The target was a NACHT-NTPase and P-loop NTPases N-terminal domain-containing protein from Penicillium.

Target sequence: MDPLAAIGVAGNIITFIDFSYKIFKGIDEVLTTATGMTQANENLSHLAKDFRSVTEDLVSDIIPRTENEKQLCHLATECRTLASRIIQVLESLKLGDDKSAWQGMKVKFQSKKKEKEVESLERQLKGYQSELLIHLQVMFRYLRATKSVGL

Starting minibinder: MTEEEFLKKMIKFIGYNPSPEDIEAMKEFYELFTDENLLKFLKLVKKGGKLMFELMKKVIEEEKKK

This is the structural model for those sequences.
């Protein structure tokens, strides 16, 4: 029984969650600053590139042996699905090299719809964080219990 | 690993100045685990930083409410 696999998966999920909060903040900055968005777009573009690497780490070659490991691997899969939706939002924000007033109005309407979509994604992410907490409790009990054996 | 070494690594990995309550939680983690499991725990915190530490503090609090 090797808890290192579970630690690795849990760590990758945490890294994804932490980075996703940074992405949500970056998206909010793009959606709420209508003019001079070139710097915000560049910042978000850099985050998006790093985000793809983070989501690839959610792929696990581990064959889960315990129920906790099975649930962690399932959670990682759910996080990959959420990542795909976040990437779709990021791709939709790369549109609009137009300089017209019409493009500004389209961004404003898209911002309200995108804000609701981002709120839904963030709520889902917070749900995954709560699920991870349950699995961390199981890992904690395991790590604590092995202390008495290691005497 | 000594408690001092463990605390230094934890503070480095969380990336902020810990409160006295944070330090007490770190000391509690130190006393709960074998040296091998302390290293595994440090790997978690290194990878997850502040968020992992906050979650593990919640774990301790939930375990105390039994």
């Amino acid at each position: 029984m090797d808890p290192l696999a579970a630690i690795g998966v849990a760590g990758n999920i945490i890294t994804f969650i932490d980075f996703s909060y940074k992405i949500f903040k970056g998206i909010d900055e793009v959606l709420t600053t209508a003019t001079g968005m070139t710097q915000a777009n560049e910042n978000l573009s850099h985050l998006a590139k790093d985000f793809r690497s983070v989501t690839e780490d959610l792929v696990s070659d581990i064959i889960p042996r315990t129920e906790n490991e099975k649930q962690l691997c399932h959670l990682a899969t759910e996080c990959r699905t959420l990542a795909s939706r976040i990437i779709q939002v990021l791709e939709s924000l790369k549109l609009g090299d137009d300089k017209s007033a019409w493009q500004g109005m389209k961004v404003k309407f898209q911002s309200k719809k995108k804000e609701k979509e981002v709120e839904s994604l963030e709520r889902q992410l917070k749900g995954y964080q709560s699920e991870l907490l349950i699995h961390l409790q199981v890992m904690f009990r395991y790590l604590r219990a092995t202390k008495s054996v290691g005497l | 690993m000594t408690e001092e070494e463990f605390l230094k690594k934890m503070i480095k990995f969380i990336g902020y100045n810990p409160s006295p309550e944070d330090i007490e939680a770190m000391k509690e983690f130190y006393e709960l685990f074998t040296d091998e499991n302390l290293l595994k725990f440090l790997k978690l915190v290194k990878k997850g930083g502040k968020l992992m530490f906050e979650l593990m503090k919640k774990v301790i609090e939930e375990e105390k409410k039994k």

All structures and binding outcomes here were predicted computationally, and none was measured.

Step 1 changed the binder's leucine 32 to alanine in helix 2 and asparagine 37 to glutamine in helix 3. Predicted binding was reduced, leaving the starting design as the incumbent. Leu32 had rested against the target's Phe140 and Arg144, whereas the short alanine made only a backbone hydrogen bond to Lys147. Gln37 kept its hold on the target's Leu143 but lost a hydrogen bond to Thr146.

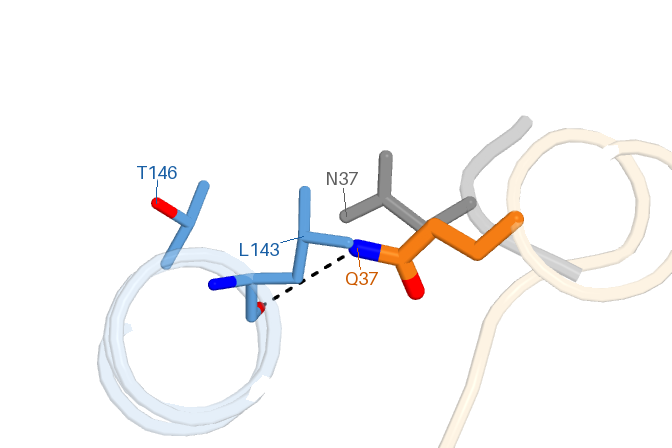
Asparagine 37 to glutamine near Leu143 and Thr146, with the old side chain gray, the new one orange and target residues blue. In every panel, a dashed line is a polar contact in that particular model; the description keeps to bonds found in a majority of the models.

Step 2 changed glutamate 31 to aspartate in helix 2 and, in helix 4, leucine 55 to phenylalanine and valine 59 to alanine. The modelled interface improved, and this became the incumbent. Phe55 kept leucine's contacts with the target's Gln129, Leu133 and Leu136 and added Ile14 and Leu132, plausibly filling this hydrophobic patch better. Ala59 stayed against the target's Leu136 and Phe140 but left Gln137, while Asp31 preserved a backbone hydrogen bond to Lys147.

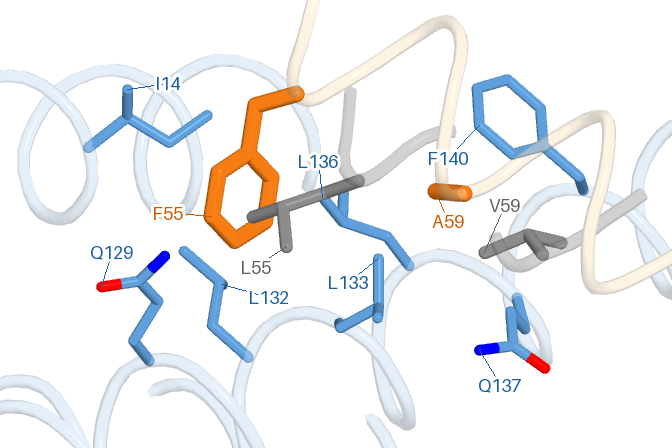
Leucine 55 to phenylalanine and valine 59 to alanine among the target's Ile14, Leu132, Leu136 and Phe140.

Step 3 changed leucine 44 to phenylalanine and lysine 47 to arginine in helix 3, plus lysine 58 to alanine in helix 4. The variant was inferior by the score and was dropped. Arg47 gained a hydrogen bond to the target's Asn12 and a salt bridge to Asp57. However, Phe44 traded the target's Ile7 for Gly8, Gly11 and Asn12, and Ala58 scarcely reached Leu133, so lost hydrophobic contact may have outweighed the polar gains.

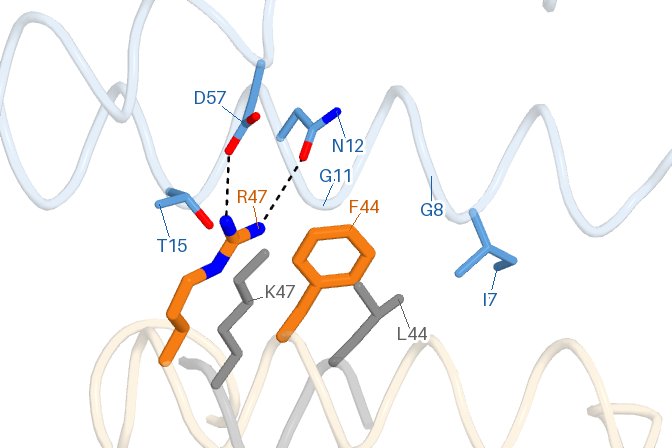
Leucine 44 to phenylalanine and lysine 47 to arginine near the target's Ile7, Gly11, Asn12 and Asp57.

Step 4 took lysine 40 to arginine in helix 3, with leucine 51 to alanine and phenylalanine 55 to leucine in helix 4. This was expected to be a weaker binder and was set aside. Arg40 formed a salt bridge with the target's Asp2, and Ala51 still touched Asp18. Leu55 lost the target's Gln129, consistent with the larger ring fitting better.

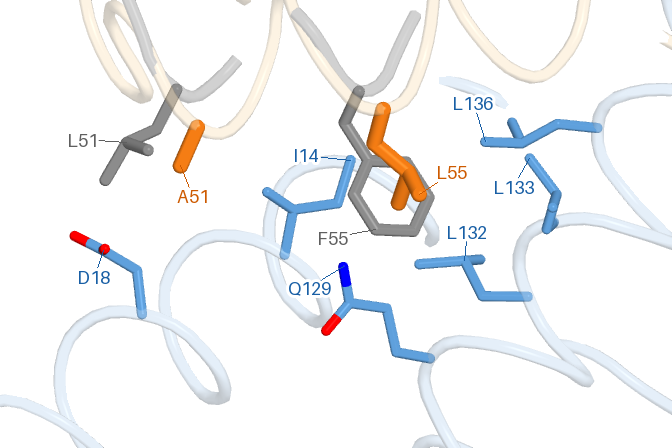
Phenylalanine 55 to leucine and leucine 51 to alanine near the target's Ile14, Asp18 and Gln129.

In step 5, methionine 56 to histidine and isoleucine 60 to alanine, both in helix 4, were predicted to be severely damaging and were discarded. The original side chains had covered the target's Leu136 and Phe140, respectively. No reliable pose emerged, but a polar ring and a small methyl group probably served this greasy surface poorly.

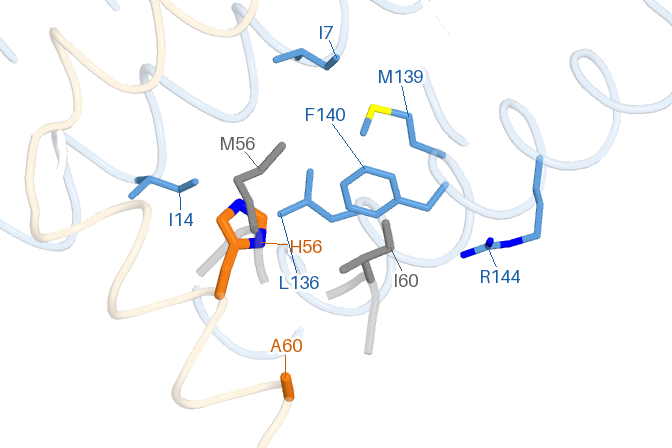
Methionine 56 to histidine and isoleucine 60 to alanine, overlaid on the incumbent's pose near the target's Leu136 and Phe140.

Step 6 paired phenylalanine 29 to leucine in helix 2 with leucine 51 to asparagine in helix 4. Predicted binding was essentially unchanged, and the incumbent stayed. Leu29 still lay against the target's Phe140, suggesting that a ring was dispensable there. Asn51 added a hydrogen bond to the target's Asp18, a natural partner for an amide, without evident net benefit.

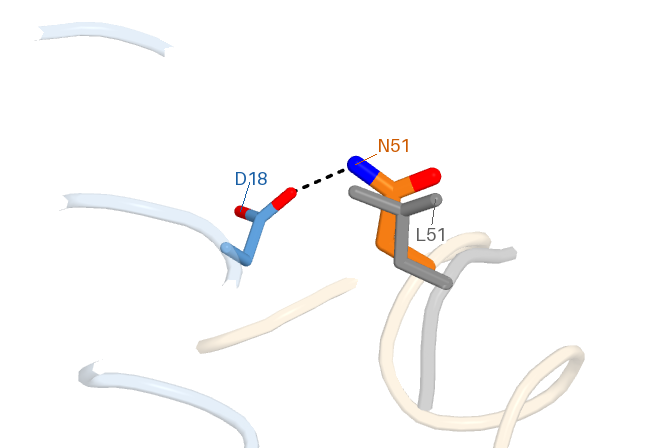
Leucine 51 to asparagine beside the target's Asp18.

Step 7 changed phenylalanine 33 to tyrosine in a loop, leucine 44 to tryptophan in helix 3 and lysine 64 to glutamine in helix 4. The modelled interface deteriorated, and the edits were dropped. Tyr33 left the target's Ile7 and hydrogen-bonded to the Phe140 backbone, Trp44 extended to Met139 and Phe140, and residue 64 still only grazed Arg144. Binder Glu28 lost its salt bridge to the target's Arg144 and Phe55 lost Leu133, so the added bulk may have disturbed the fit.

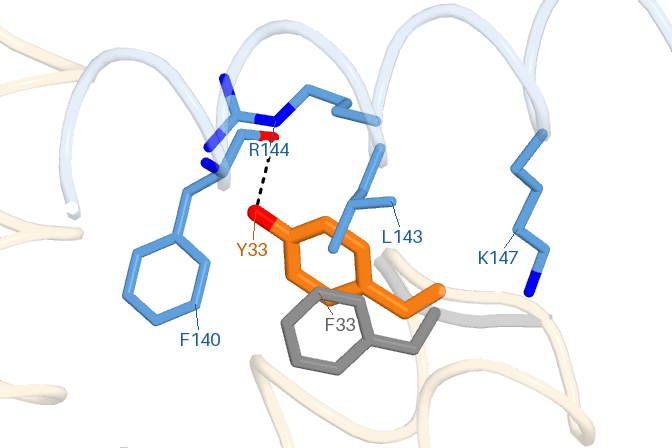
Phenylalanine 33 to tyrosine near the target's Phe140, Leu143, Arg144 and Lys147, with the old binder overlaid on the new pose.

Step 8 tried methionine 52 to valine and alanine 59 to glutamine in helix 4. Predicted binding fell sharply, and neither edit was kept. Met52 had touched the target's Gly11 and Ile14, and Ala59 had sat against Leu136 and Phe140. The variant could not be placed with confidence; valine may have been too short, or glutamine too long and polar.

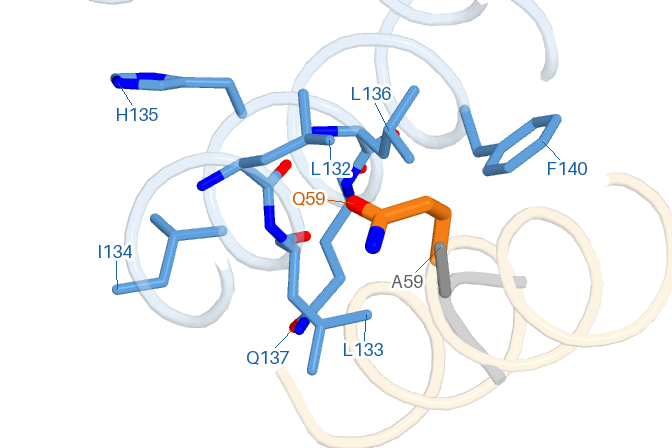
Alanine 59 to glutamine, overlaid on the incumbent's pose near the target's Leu136, Gln137 and Phe140.

Step 9 changed the loop's phenylalanine 33 to tryptophan, with leucine 51 to phenylalanine and phenylalanine 55 to asparagine in helix 4. The set was predicted to be tolerated but did not displace the incumbent. Trp33 kept the same partners. Asn55 gave up the target's Leu132, Leu133 and Leu136 while hydrogen-bonding to Gln129. Phe51 spread onto the target's Ile14, Ile17 and Tyr21, perhaps compensating.

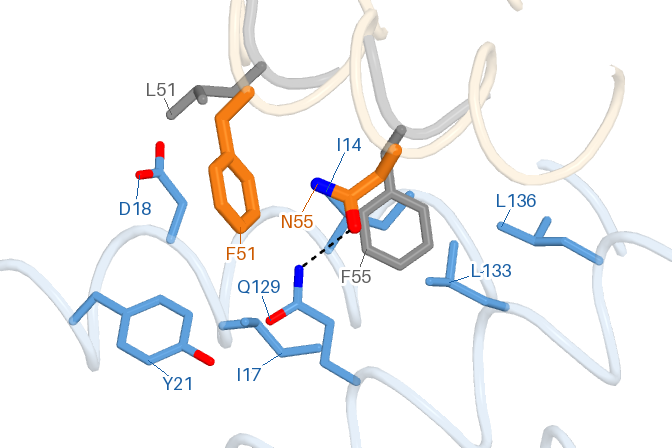
Phenylalanine 55 to asparagine and leucine 51 to phenylalanine near the target's Ile14, Ile17, Tyr21 and Gln129.

Step 10 changed glutamate 28 to aspartate in helix 2 and lysine 47 to asparagine in helix 3. The result was far inferior by the score and was rejected. Glu28 had formed a salt bridge with the target's Arg144, which a shorter acid might not reach, while Lys47 had only brushed Asp57. These contacts hardly explained so large a loss, and no trustworthy pose was obtained.

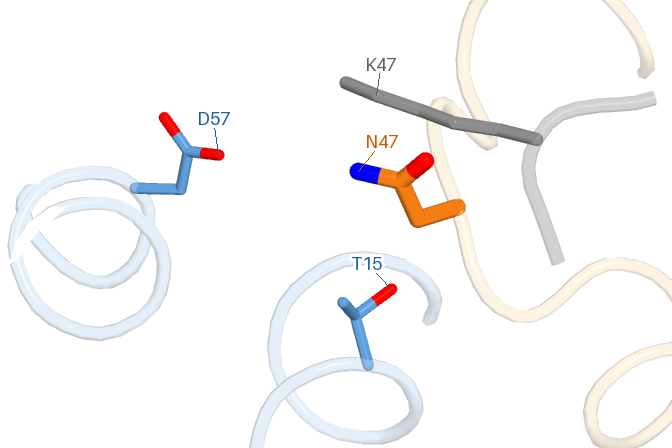
Lysine 47 to asparagine near the target's Thr15 and Asp57.

Step 11 combined asparagine 37 to phenylalanine in helix 3 with lysine 58 to methionine and glutamate 63 to tyrosine in helix 4. A much weaker binder was expected, so the incumbent held. Asn37 had touched the target's Leu4 and Lys58 its Leu133, while Glu63 had lain along Gln137, Phe140 and Arg141 and paired with Arg144. Removing the acid from that basic patch was a plausible cause, though the pose was too uncertain to tell.

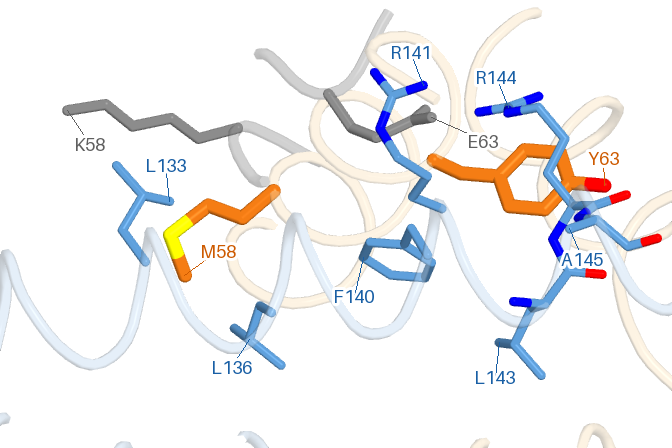
Glutamate 63 to tyrosine and lysine 58 to methionine, overlaid on the incumbent's pose near the target's Leu133, Arg141 and Arg144.

In step 12, lysine 47 to arginine in helix 3 and isoleucine 60 to leucine in helix 4 greatly reduced predicted binding and were discarded. Arg47 hydrogen-bonded to the target's Asn12, and Leu60 still met Phe140. Yet the binder shifted, and its Glu28 lost the salt bridge to the target's Arg144. Even conservative edits could apparently alter how the helices sat.

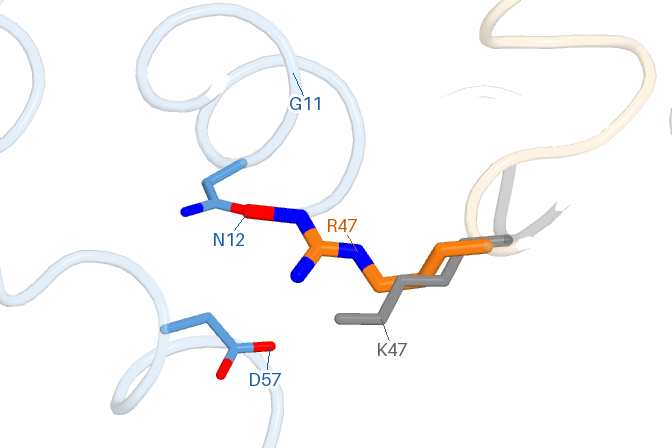
Lysine 47 to arginine near the target's Gly11, Asn12 and Asp57.

Step 13 changed leucine 51 to asparagine and glutamate 62 to lysine in helix 4. The pair was predicted to be advantageous and became the incumbent. Asn51 stayed against the target's Asp18, while Lys62 kept Gln137 and also reached Leu133, presumably through its long aliphatic stem. Since Asn51 had brought no evident gain in step 6, the lysine was the likelier contributor, although it was not tested alone.

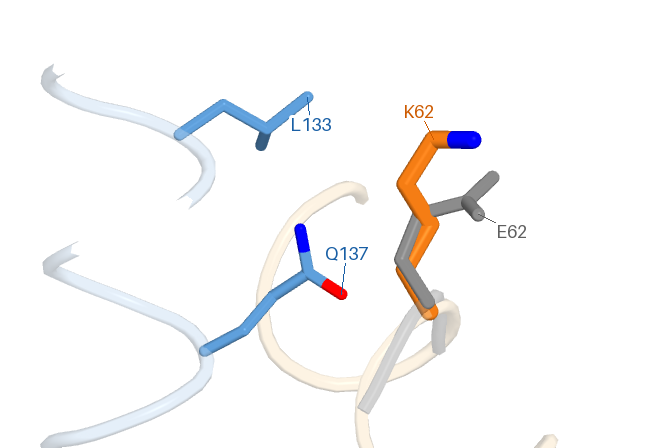
Glutamate 62 to lysine beside the target's Leu133 and Gln137.

Step 14 changed lysine 47 to glutamate in helix 3, with asparagine 51 to threonine and methionine 56 to lysine in helix 4. The modelled interface deteriorated badly, and all were dropped. In the incumbent, Lys47 paired with the target's Asp57, Asn51 touched Asp18, and Met56 lay against Ile14 and Leu136. No dependable pose remained, but an acid facing an acid and a charge in a hydrophobic site were both likely liabilities.

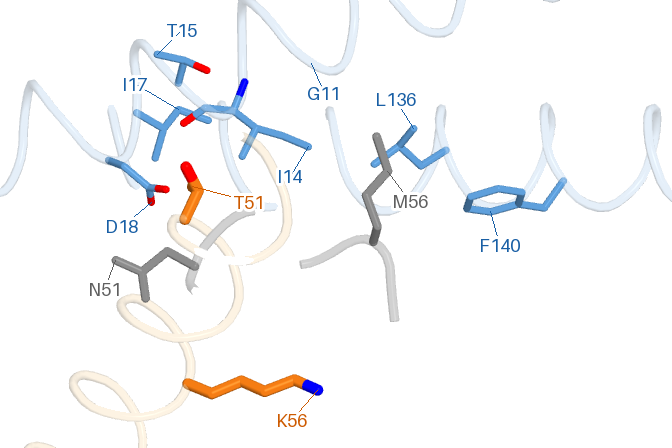
Methionine 56 to lysine and asparagine 51 to threonine, overlaid on the incumbent's pose near the target's Ile14, Asp18 and Leu136.

Step 15 took asparagine 51 to aspartate and lysine 62 to valine in helix 4. Predicted binding was reduced, and the incumbent remained. Asp51 brought a negative charge close to the target's Asp18, and the shorter Val62 kept Gln137 but lost Leu133. Either could have accounted for the decline.

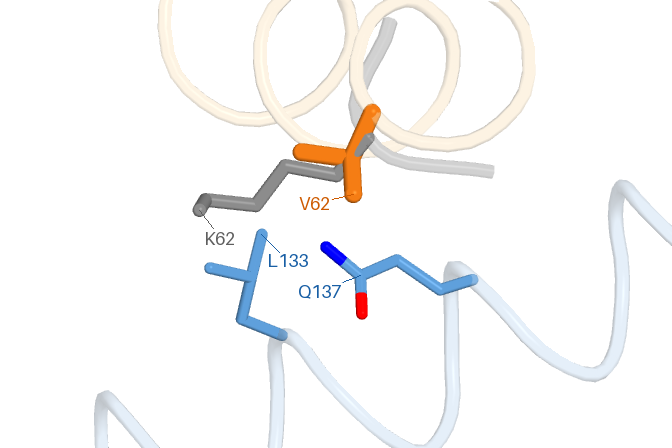
Lysine 62 to valine beside the target's Leu133 and Gln137.

Step 16 changed methionine 52 to phenylalanine and lysine 64 to leucine in helix 4. The variant was superior by the score and became the incumbent. Phe52 exchanged the target's Ile14 for Ile7 and stayed over Gly11, whose lack of a side chain plausibly left room for a ring. Leu64, like the lysine, touched the target's Arg144. Binder Phe33 moved from the target's Phe140 and Leu143 to Leu4, Phe41 also met Leu4, and Lys40 paired with Asp2, while Glu28 lost its salt bridge.

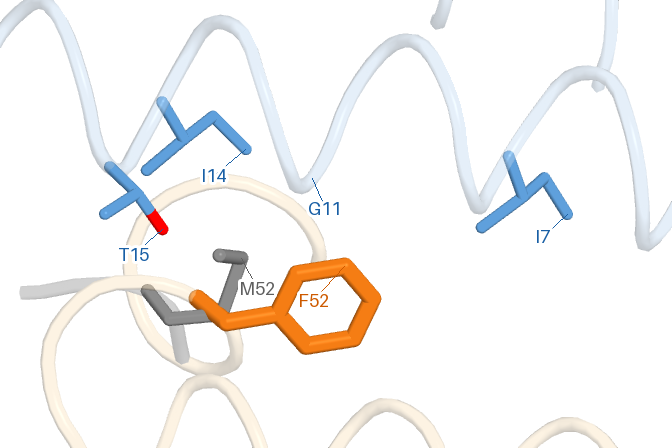
Methionine 52 to phenylalanine near the target's Ile7, Gly11, Ile14 and Thr15.

That design was the best overall, with a confidently modelled interface and predicted binding far better than at the start. It carried Asp31, Asn51, Phe52, Phe55, Ala59, Lys62 and Leu64.

Final sequence: MTEEEFLKKMIKFIGYNPSPEDIEAMKEFYDLFTDENLLKFLKLVKKGGKNFFEFMKKAIEKELKK

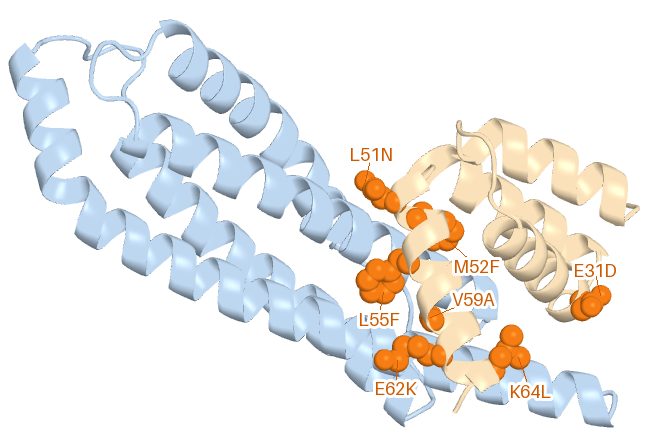
The final complex, with the target pale blue, the binder pale orange and side chains differing from the start as orange spheres.

Although edits always came in groups, the predictions favored a hydrophobic face on binder helix 4. Phe52 covered the target's Ile7 and Gly11, Phe55 its Ile14, Leu132, Leu133 and Leu136, and Met56, a small Ala59 and Ile60 the surface around Leu136 and Phe140. Binder Leu32, Phe33 and Leu44 extended this cover from the target's Leu143 to Leu4 and Ile7. At the rim, the favored design placed Glu63 by the target's Arg141 and Arg144, long lysines at 58 and 62 by Leu133, Lys40 by Asp2, Lys47 by Asn12, and a neutral residue at 51 by Asp18.

The predictions argued against polar or charged side chains at binder positions 56 and 59, aromatic bulk at 44, an acid at 51, and replacing Lys47, Ile60 or Glu63. Extra hydrogen bonds and salt bridges did not by themselves ensure better predicted binding.